# Single-residue changes in a nanobody against an SCP domain-containing protein

The target is an SCP domain-containing protein from Euthyneura, possibly one domain of the full protein.

Target sequence: MGCFKSKPAKSAKGETSIKDFRNQTLKAHNERRKKHGVPALKLSSDLNNYAQQWADNLAKTGNIKHSDCTLKGAKIGENIASKWSSDGAVYTGEEVTEQWYREISKHNYSAESSTGSGHFTQVVWKESKQLGVGRAKDSTGKLIVVASYRPPGNVIGTFTKNVFPPK

Starting nanobody, numbered sequentially rather than by an antibody scheme: QLQLVESGGGLVQAGGSMRLSCAASGTLSPYIMGWHRQAPGKQRELVARIMGKITGYDDSVKGRFTISRDNTKNTVYLQMNSLKVEDTAVYYCAAEVYRGPDSAIPEYYWGQGTQVTVSS

In silico complex, binder last:
Amino acid sequence: MGCFKSKPAKSAKGETSIKDFRNQTLKAHNERRKKHGVPALKLSSDLNNYAQQWADNLAKTGNIKHSDCTLKGAKIGENIASKWSSDGAVYTGEEVTEQWYREISKHNYSAESSTGSGHFTQVVWKESKQLGVGRAKDSTGKLIVVASYRPPGNVIGTFTKNVFPPK
Amino acid sequence: QLQLVESGGGLVQAGGSMRLSCAASGTLSPYIMGWHRQAPGKQRELVARIMGKITGYDDSVKGRFTISRDNTKNTVYLQMNSLKVEDTAVYYCAAEVYRGPDSAIPEYYWGQGTQVTVSS
């Protein structure tokens, strides 16, 4: 029987290892991809490392921007999310995926465009096969998540063959 | 476009204090405002952020630096106490503004910077 006298501590919830976070994010992507009739993604270690290095850089500089989206000379796709609160941000892989996915309400399936919906279109991009996930917290407590995709989504001229309405 | 102008930098002895100001050409209230610094030979790095009443600080400055703002003057401040030689840098005011076509990537508006030099 532990002497747990602590009181006001806010319970940590949704804080998970990076391994668990990557698996949650993968699961959340694949649940949504199934609704859109596209194949499941798989995690890839080199994409995980790429996404993690970029998340760490964003945390260090405090300057949120896309990477050059190139791994070993080939283009990759990228989604970024961030969250900041005074008591420490917590993301789950479900929450971050939903933040990207909710842009579905803005998407025009008849257009060769992702204006306003580019995170959603990458999540459900048919030809993307692999996912990598990185997570970092900057010194002011802003949580940063980077997802990397291979092959890349959001390729101009190929939206209507890669992004479908849900069933 | 939003313009930011820093002032208040200069030379100060270690252990001393200095207050930086960042005057904005328009309202601050919808934006995340921050201070960054670039020491010689290093990349620009985050020091402090403020949005509304929420603040955050790099560990190297916690307890010594205070960010604040006055929305009626459209001005952000950085009060720097107990200054150390390693605080020597060009200090930049920044606004993070989310209105570009990719809403997850802010547009950054930067001031020109003000030099802070801490001598031993």

None of these binders has been made or assayed; all structures and outcomes are predictions.

Design 1. Changing tyrosine 57 to lysine in the binder's CDR2 leaves predicted affinity about the same. Tyr57 only grazes target Ser139 and Thr140, and Lys57 does likewise. With so little contact, the choice between an aromatic ring and a charged chain appears to matter little. The starting nanobody remains the running best.

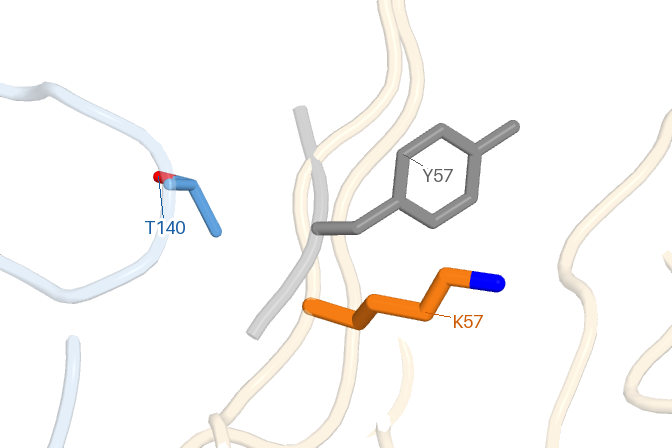
Tyrosine 57 to lysine, with the old side chain in gray, the new one in orange and target Thr140 in blue. The close-ups each come from a single predicted structure, whose polar contacts are dashed; the discussion ignores those that don't recur across predictions.

Design 2. Changing alanine 104 to glycine in CDR3 is predicted to stabilize the complex. Ala104 makes only marginal contact with target Ile64, Ile80 and His119, whereas Gly104 hydrogen bonds through its backbone to Ser82, on a target strand. Removing the methyl group probably gives the loop the room or flexibility to reach that strand. Binder Arg49 loses its packing against target Trp84, but the change is kept and this design becomes the running best.

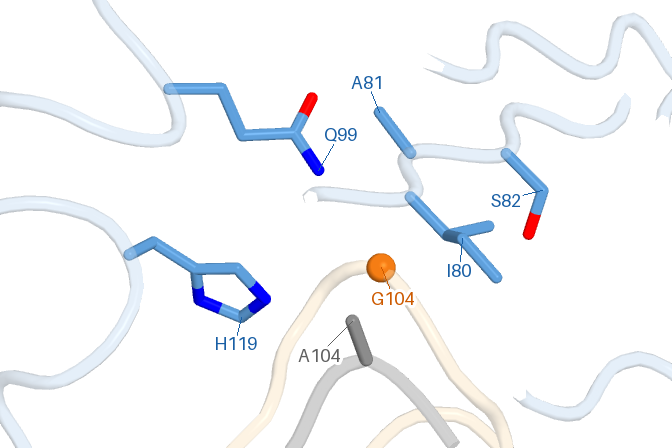
Alanine 104 to glycine, with target Ile80, Ala81, Ser82, Gln99 and His119.

Design 3. With isoleucine 54 changed to lysine in CDR2, predicted affinity increases. Ile54 lies against target Trp84 and Ser86, while Lys54 keeps only the tryptophan contact. Elsewhere, binder Leu46 gains packing against target Thr140, and binder Arg49 against target Trp84 and Lys142. Lysine can rest its hydrocarbon stem on a ring while leaving its charge in water, which may suit this site and let nearby residues settle. This design, carrying Gly104 and Lys54, becomes the running best.

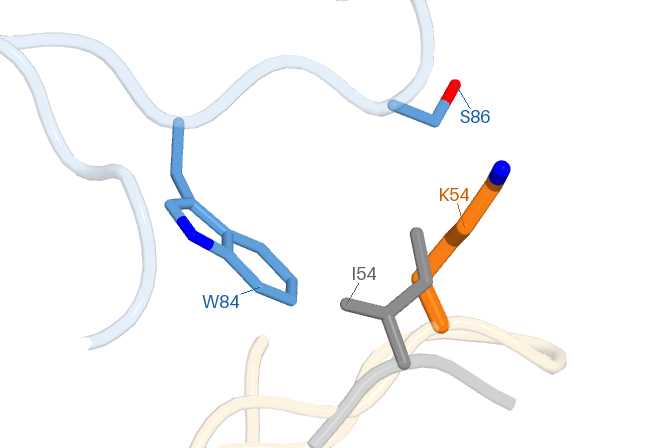
Isoleucine 54 to lysine, with target Trp84 and Ser86.

Design 4. Changing arginine 49 to serine in CDR2 is computed to be strongly unfavorable. Arg49 forms a salt bridge with target Asp138, hydrogen bonds to Thr140 and the Gly62 backbone, and lies against Trp84 and the like-charged Lys142. Ser49 contacts only Thr140. Binder Leu46 gains packing against target Gly62 but loses its backbone bond to Thr61, and binder Asp102 stops packing against target Arg102. A plausible reading is that too little forms to replace what is lost. Design 3 remains the running best.

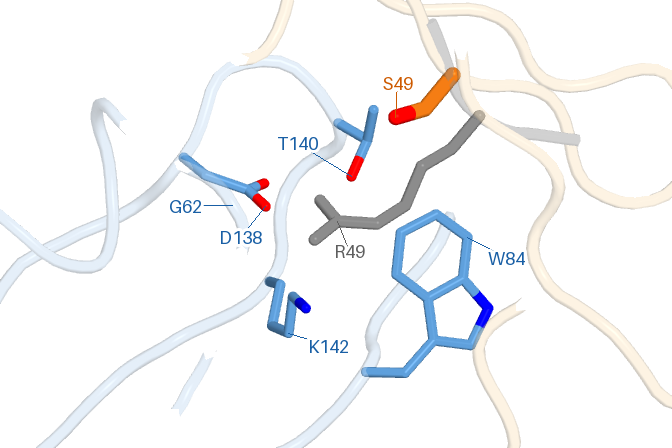
Arginine 49 to serine, with target Gly62, Trp84, Asp138, Thr140 and Lys142.

Design 5. The change of isoleucine 32 to glycine in CDR1 comes out far behind in the prediction. Ile32 rests against target Trp84, whereas Gly32 has no lasting contact with the target. Binder Tyr98 also loses its packing against target Ser82, although binder Asp102 gains a backbone hydrogen bond to target Gln99. The loss of a well-fitted hydrophobic partner for Trp84 probably accounts for the result, and the change is dropped.

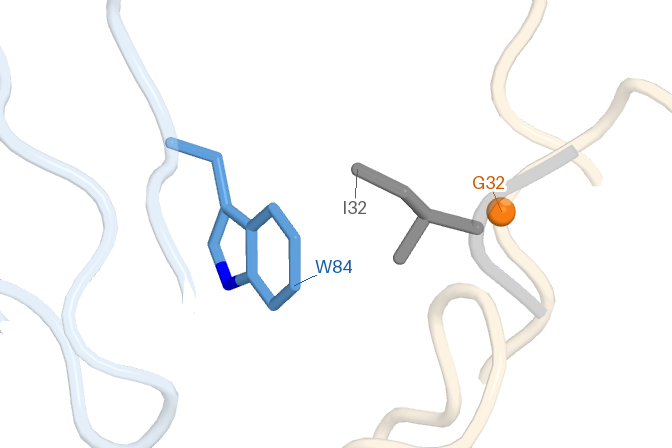
Isoleucine 32 to glycine, beside target Trp84.

Design 6. Changing isoleucine 32 to tryptophan is predicted to destabilize the complex greatly. Trp32 still reaches target Trp84, but binder Arg49 and Met51 no longer pack against that ring, and Arg49 also loses its packing against target Lys142. The larger side chain seems to crowd out its neighbors, suggesting that fit matters here as well as hydrophobicity. The running best keeps Ile32.

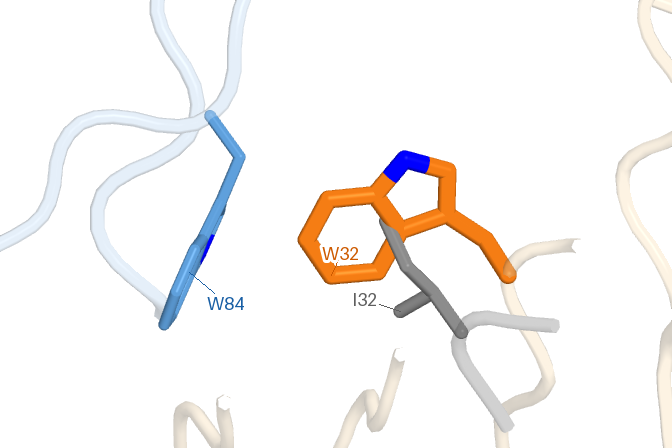
Isoleucine 32 to tryptophan, beside target Trp84.

Design 7. With arginine 49 changed to tyrosine, the nanobody is much less likely to bind, by the model. It has no reliable placement on the target, so its new contacts cannot be described. A rigid, neutral ring cannot reproduce the arginine's salt bridge to target Asp138 and may be hard to accommodate, but this is conjecture. The change is not kept.

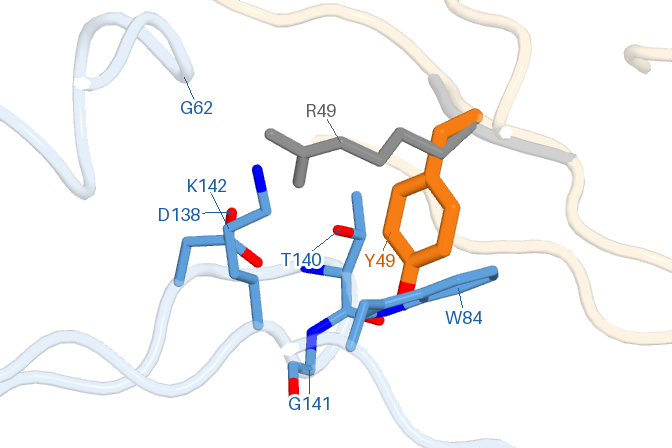
Arginine 49 to tyrosine, overlaid on the earlier design's pose, with target Gly62, Trp84, Asp138, Thr140 and Lys142.

Design 8. When proline 106 is changed to tyrosine in CDR3, predicted affinity decreases sharply. Pro106 sits against target Ile64. Tyr106 keeps that contact, extends to Ala81 and Ser82, and hydrogen bonds to the Ser82 backbone and side chain. Binder Asp58 also gains packing against target Ser139, and binder Asp102 a salt bridge to target Lys106. However, the binder's framework residue Leu46 loses its backbone bonds to target Lys60 and Thr61, and binder Arg49 its packing against target Lys142. The local gains may come at the cost of framework pairing and the loop rigidity that proline provides. Pro106 stays.

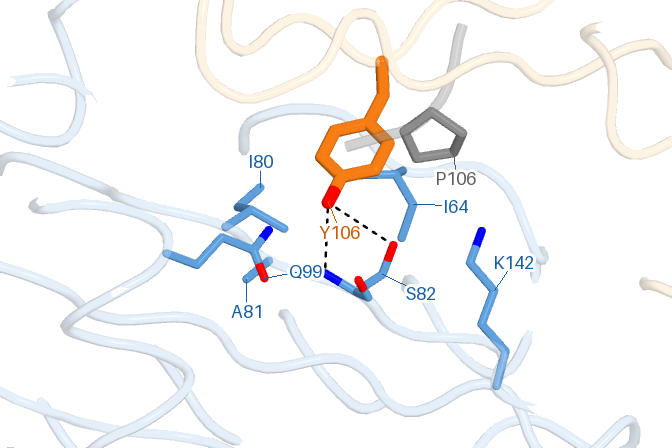
Proline 106 to tyrosine, with target Ile64, Ile80, Ala81, Ser82, Gln99 and Lys142.

Design 9. Changing glutamate 96 to aspartate in CDR3 is computed to be highly unfavorable. Glu96 forms a salt bridge with target Lys142, while the Asp96 design yields no dependable arrangement of the complex. Aspartate keeps the charge but is shorter by a methylene group, so the acid may need glutamate's reach to meet the lysine. Design 3 is still the running best.

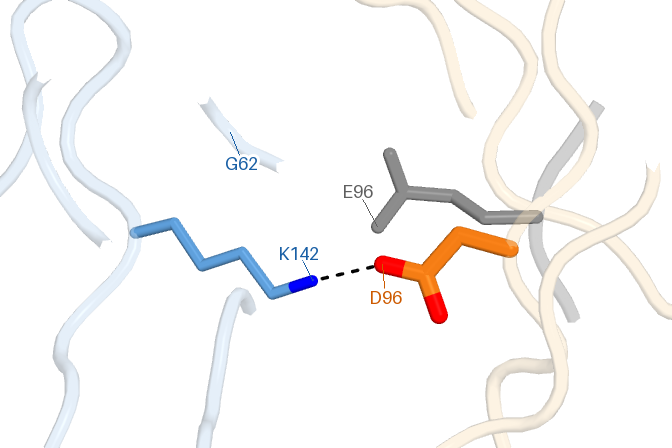
Glutamate 96 to aspartate, with target Gly62 and Lys142.

Design 10. The change of aspartate 58 to tyrosine in CDR2 comes out behind in the prediction. Asp58 merely brushes target Ser139. Tyr58 hydrogen bonds to the backbone of target Ala59 and Gly62 and lies against Lys60, Asp138 and Thr140. Meanwhile, binder His36 loses its hydrogen bond to the target Thr61 backbone, and target Lys60 loses both its packing with binder Glu45 and its backbone bond with binder Leu46. The ring appears to compete with the framework for the same stretch of target, and it is not adopted.

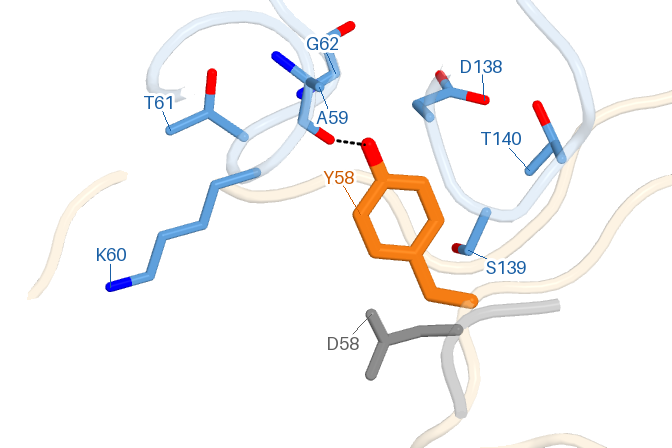
Aspartate 58 to tyrosine, with target Ala59 through Gly62 and Asp138 through Thr140.

Design 11. Changing tyrosine 108 to asparagine in CDR3 makes the nanobody far less likely to bind, by the model. Tyr108 lies across target Asn63 and Ile64 and hydrogen bonds to the Ile64 backbone. The Asn108 design cannot be positioned with confidence, so it can only be inferred that a short amide fails to cover this target loop as the ring does. The running best is unchanged.

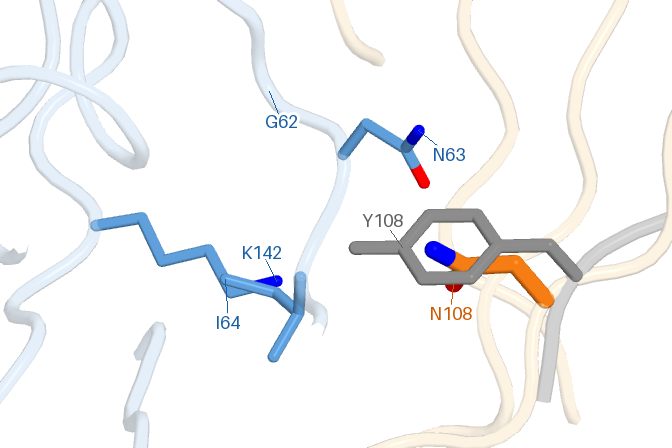
Tyrosine 108 to asparagine, with target Gly62, Asn63, Ile64 and Lys142.

Design 12. With tyrosine 108 changed to serine, predicted affinity decreases steeply. Ser108 only skims target Asn63 and retains neither the packing nor the hydrogen bond at Ile64. Binder Leu46 also loses its backbone bond to target Thr61, and binder Tyr98 its packing against target Ser82. A hydroxyl on so short a side chain apparently cannot stand in for tyrosine, and the change is discarded.

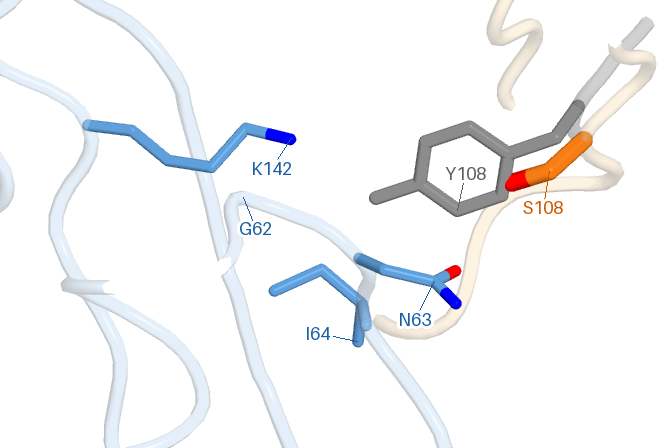
Tyrosine 108 to serine, with target Gly62, Asn63, Ile64 and Lys142.

Design 13. Changing aspartate 58 to leucine is predicted to destabilize the complex. Like the aspartate, Leu58 has only glancing contact with target Ser139. Binder Ile105 gains packing against target Lys65, while binder Glu45 loses its packing against target Lys60 and binder Arg49 its bond to the target Gly62 backbone. The contacts at position 58 itself do not explain the result. Asp58 is retained.

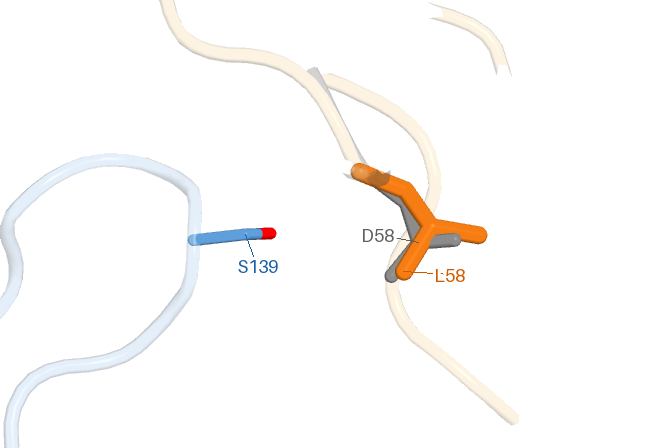
Aspartate 58 to leucine, beside target Ser139.

Design 14. The change of isoleucine 32 to proline is computed to be very unfavorable. The packing against target Trp84 disappears, Pro32 finds no consistent partner, and the nanobody shifts on the target. Hydrogen bonds are lost from binder Leu46, Arg49 and Tyr98 to target Lys60, Gly62 and Ser82, respectively. Poor fit around Trp84 is again a likely cause, perhaps compounded by proline's constraint on the CDR1 backbone. The change is not carried forward.

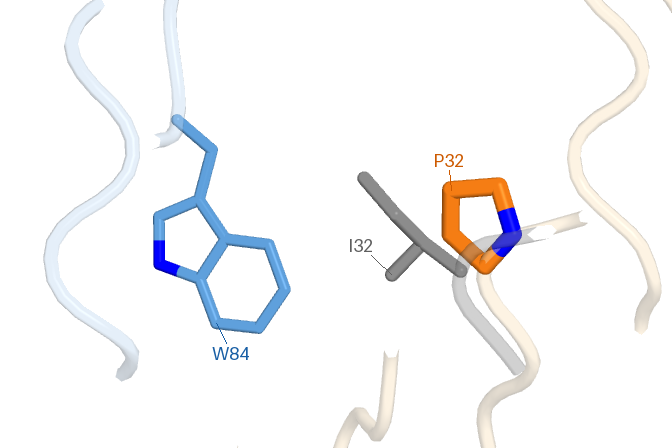
Isoleucine 32 to proline, beside target Trp84.

Design 15. With tyrosine 108 changed to glutamine, the design comes out far behind in the prediction. Gln108 keeps the packing and backbone bond at target Ile64 and adds a bond to the Gly62 backbone, but no longer covers Asn63. Binder Leu46 loses its backbone bond to target Thr61, and binder Arg49 loses its bond to target Gly62 and its packing against Lys142. Together with asparagine and serine, this suggests that hydrogen bonding cannot replace the ring's broad surface. Tyr108 stays.

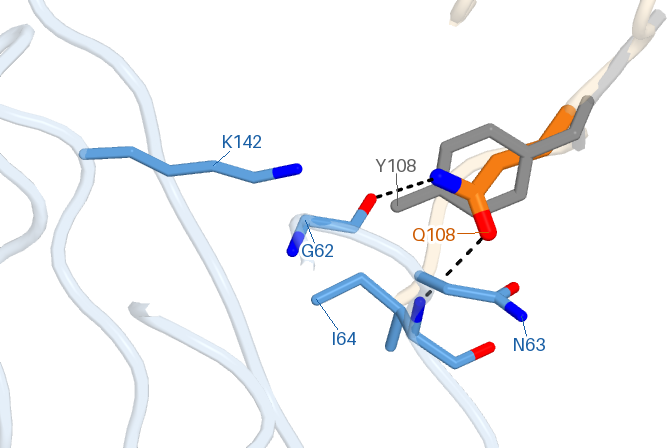
Tyrosine 108 to glutamine, with target Gly62, Asn63, Ile64 and Lys142.

Design 16. Changing arginine 49 to glycine is computed to be roughly neutral. The arginine's network gives way to a faint contact with target Thr140, and the nanobody moves. Binder Leu46 gains packing against target Gly62, binder Tyr57 pairs backbone to backbone with target Ser139, and binder Tyr98 bonds to the target Trp84 backbone. Leu46 gives up its bond to target Thr61, and Tyr98 its contacts with target Ser82. The new arrangement may compensate for the missing arginine in a way that serine and tyrosine do not allow. The running best does not change.

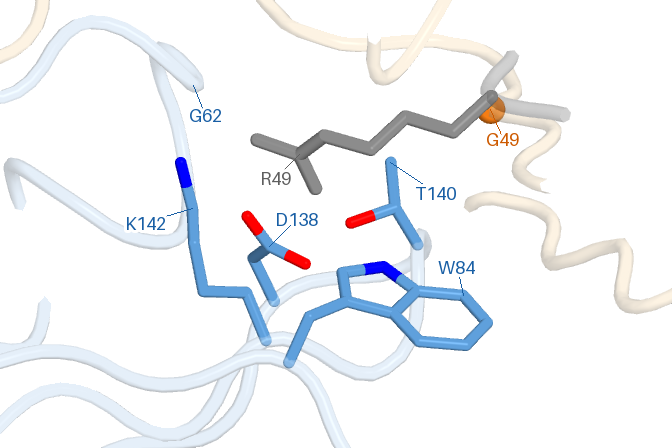
Arginine 49 to glycine, with target Gly62, Trp84, Asp138, Thr140 and Lys142.

The best design overall is design 3, which combines alanine 104 to glycine with isoleucine 54 to lysine. It comes out far ahead of the starting nanobody in the prediction, and its interface is modelled with moderate confidence.

Final sequence: QLQLVESGGGLVQAGGSMRLSCAASGTLSPYIMGWHRQAPGKQRELVARIMGKKTGYDDSVKGRFTISRDNTKNTVYLQMNSLKVEDTAVYYCAAEVYRGPDSGIPEYYWGQGTQVTVSS

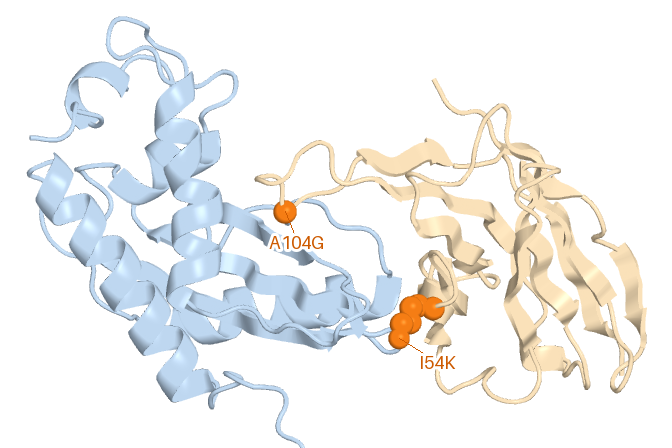
The final complex, with the target in pale blue, the binder in pale orange and the changed positions, Lys54 and Gly104, as orange spheres.

Against this target, the predictions favor a binder that surrounds Trp84 with aliphatic side chains without crowding it: isoleucine at 32, alongside Met51 and Lys54. In CDR3 they favor glycine at 104 for backbone pairing with target Ser82, an acid of glutamate's length at 96 for target Lys142, and Pro106 and an aromatic Tyr108 against the target's Asn63–Ile64 loop. Binder Arg49 links target Gly62, Asp138 and Thr140; of the replacements tried, only glycine matches it, and with a shifted interface. Binder position 57 tolerates lysine, while aspartate at 58 fares better than leucine or tyrosine.

The predictions disfavor glycine, proline or tryptophan at 32, serine or tyrosine at 49, a shorter acid at 96, and smaller polar side chains at 108. They also disfavor tyrosine at 58 or 106, where added local contacts come with a loss of backbone pairing between binder Leu46 and the target helix at Lys60 and Thr61.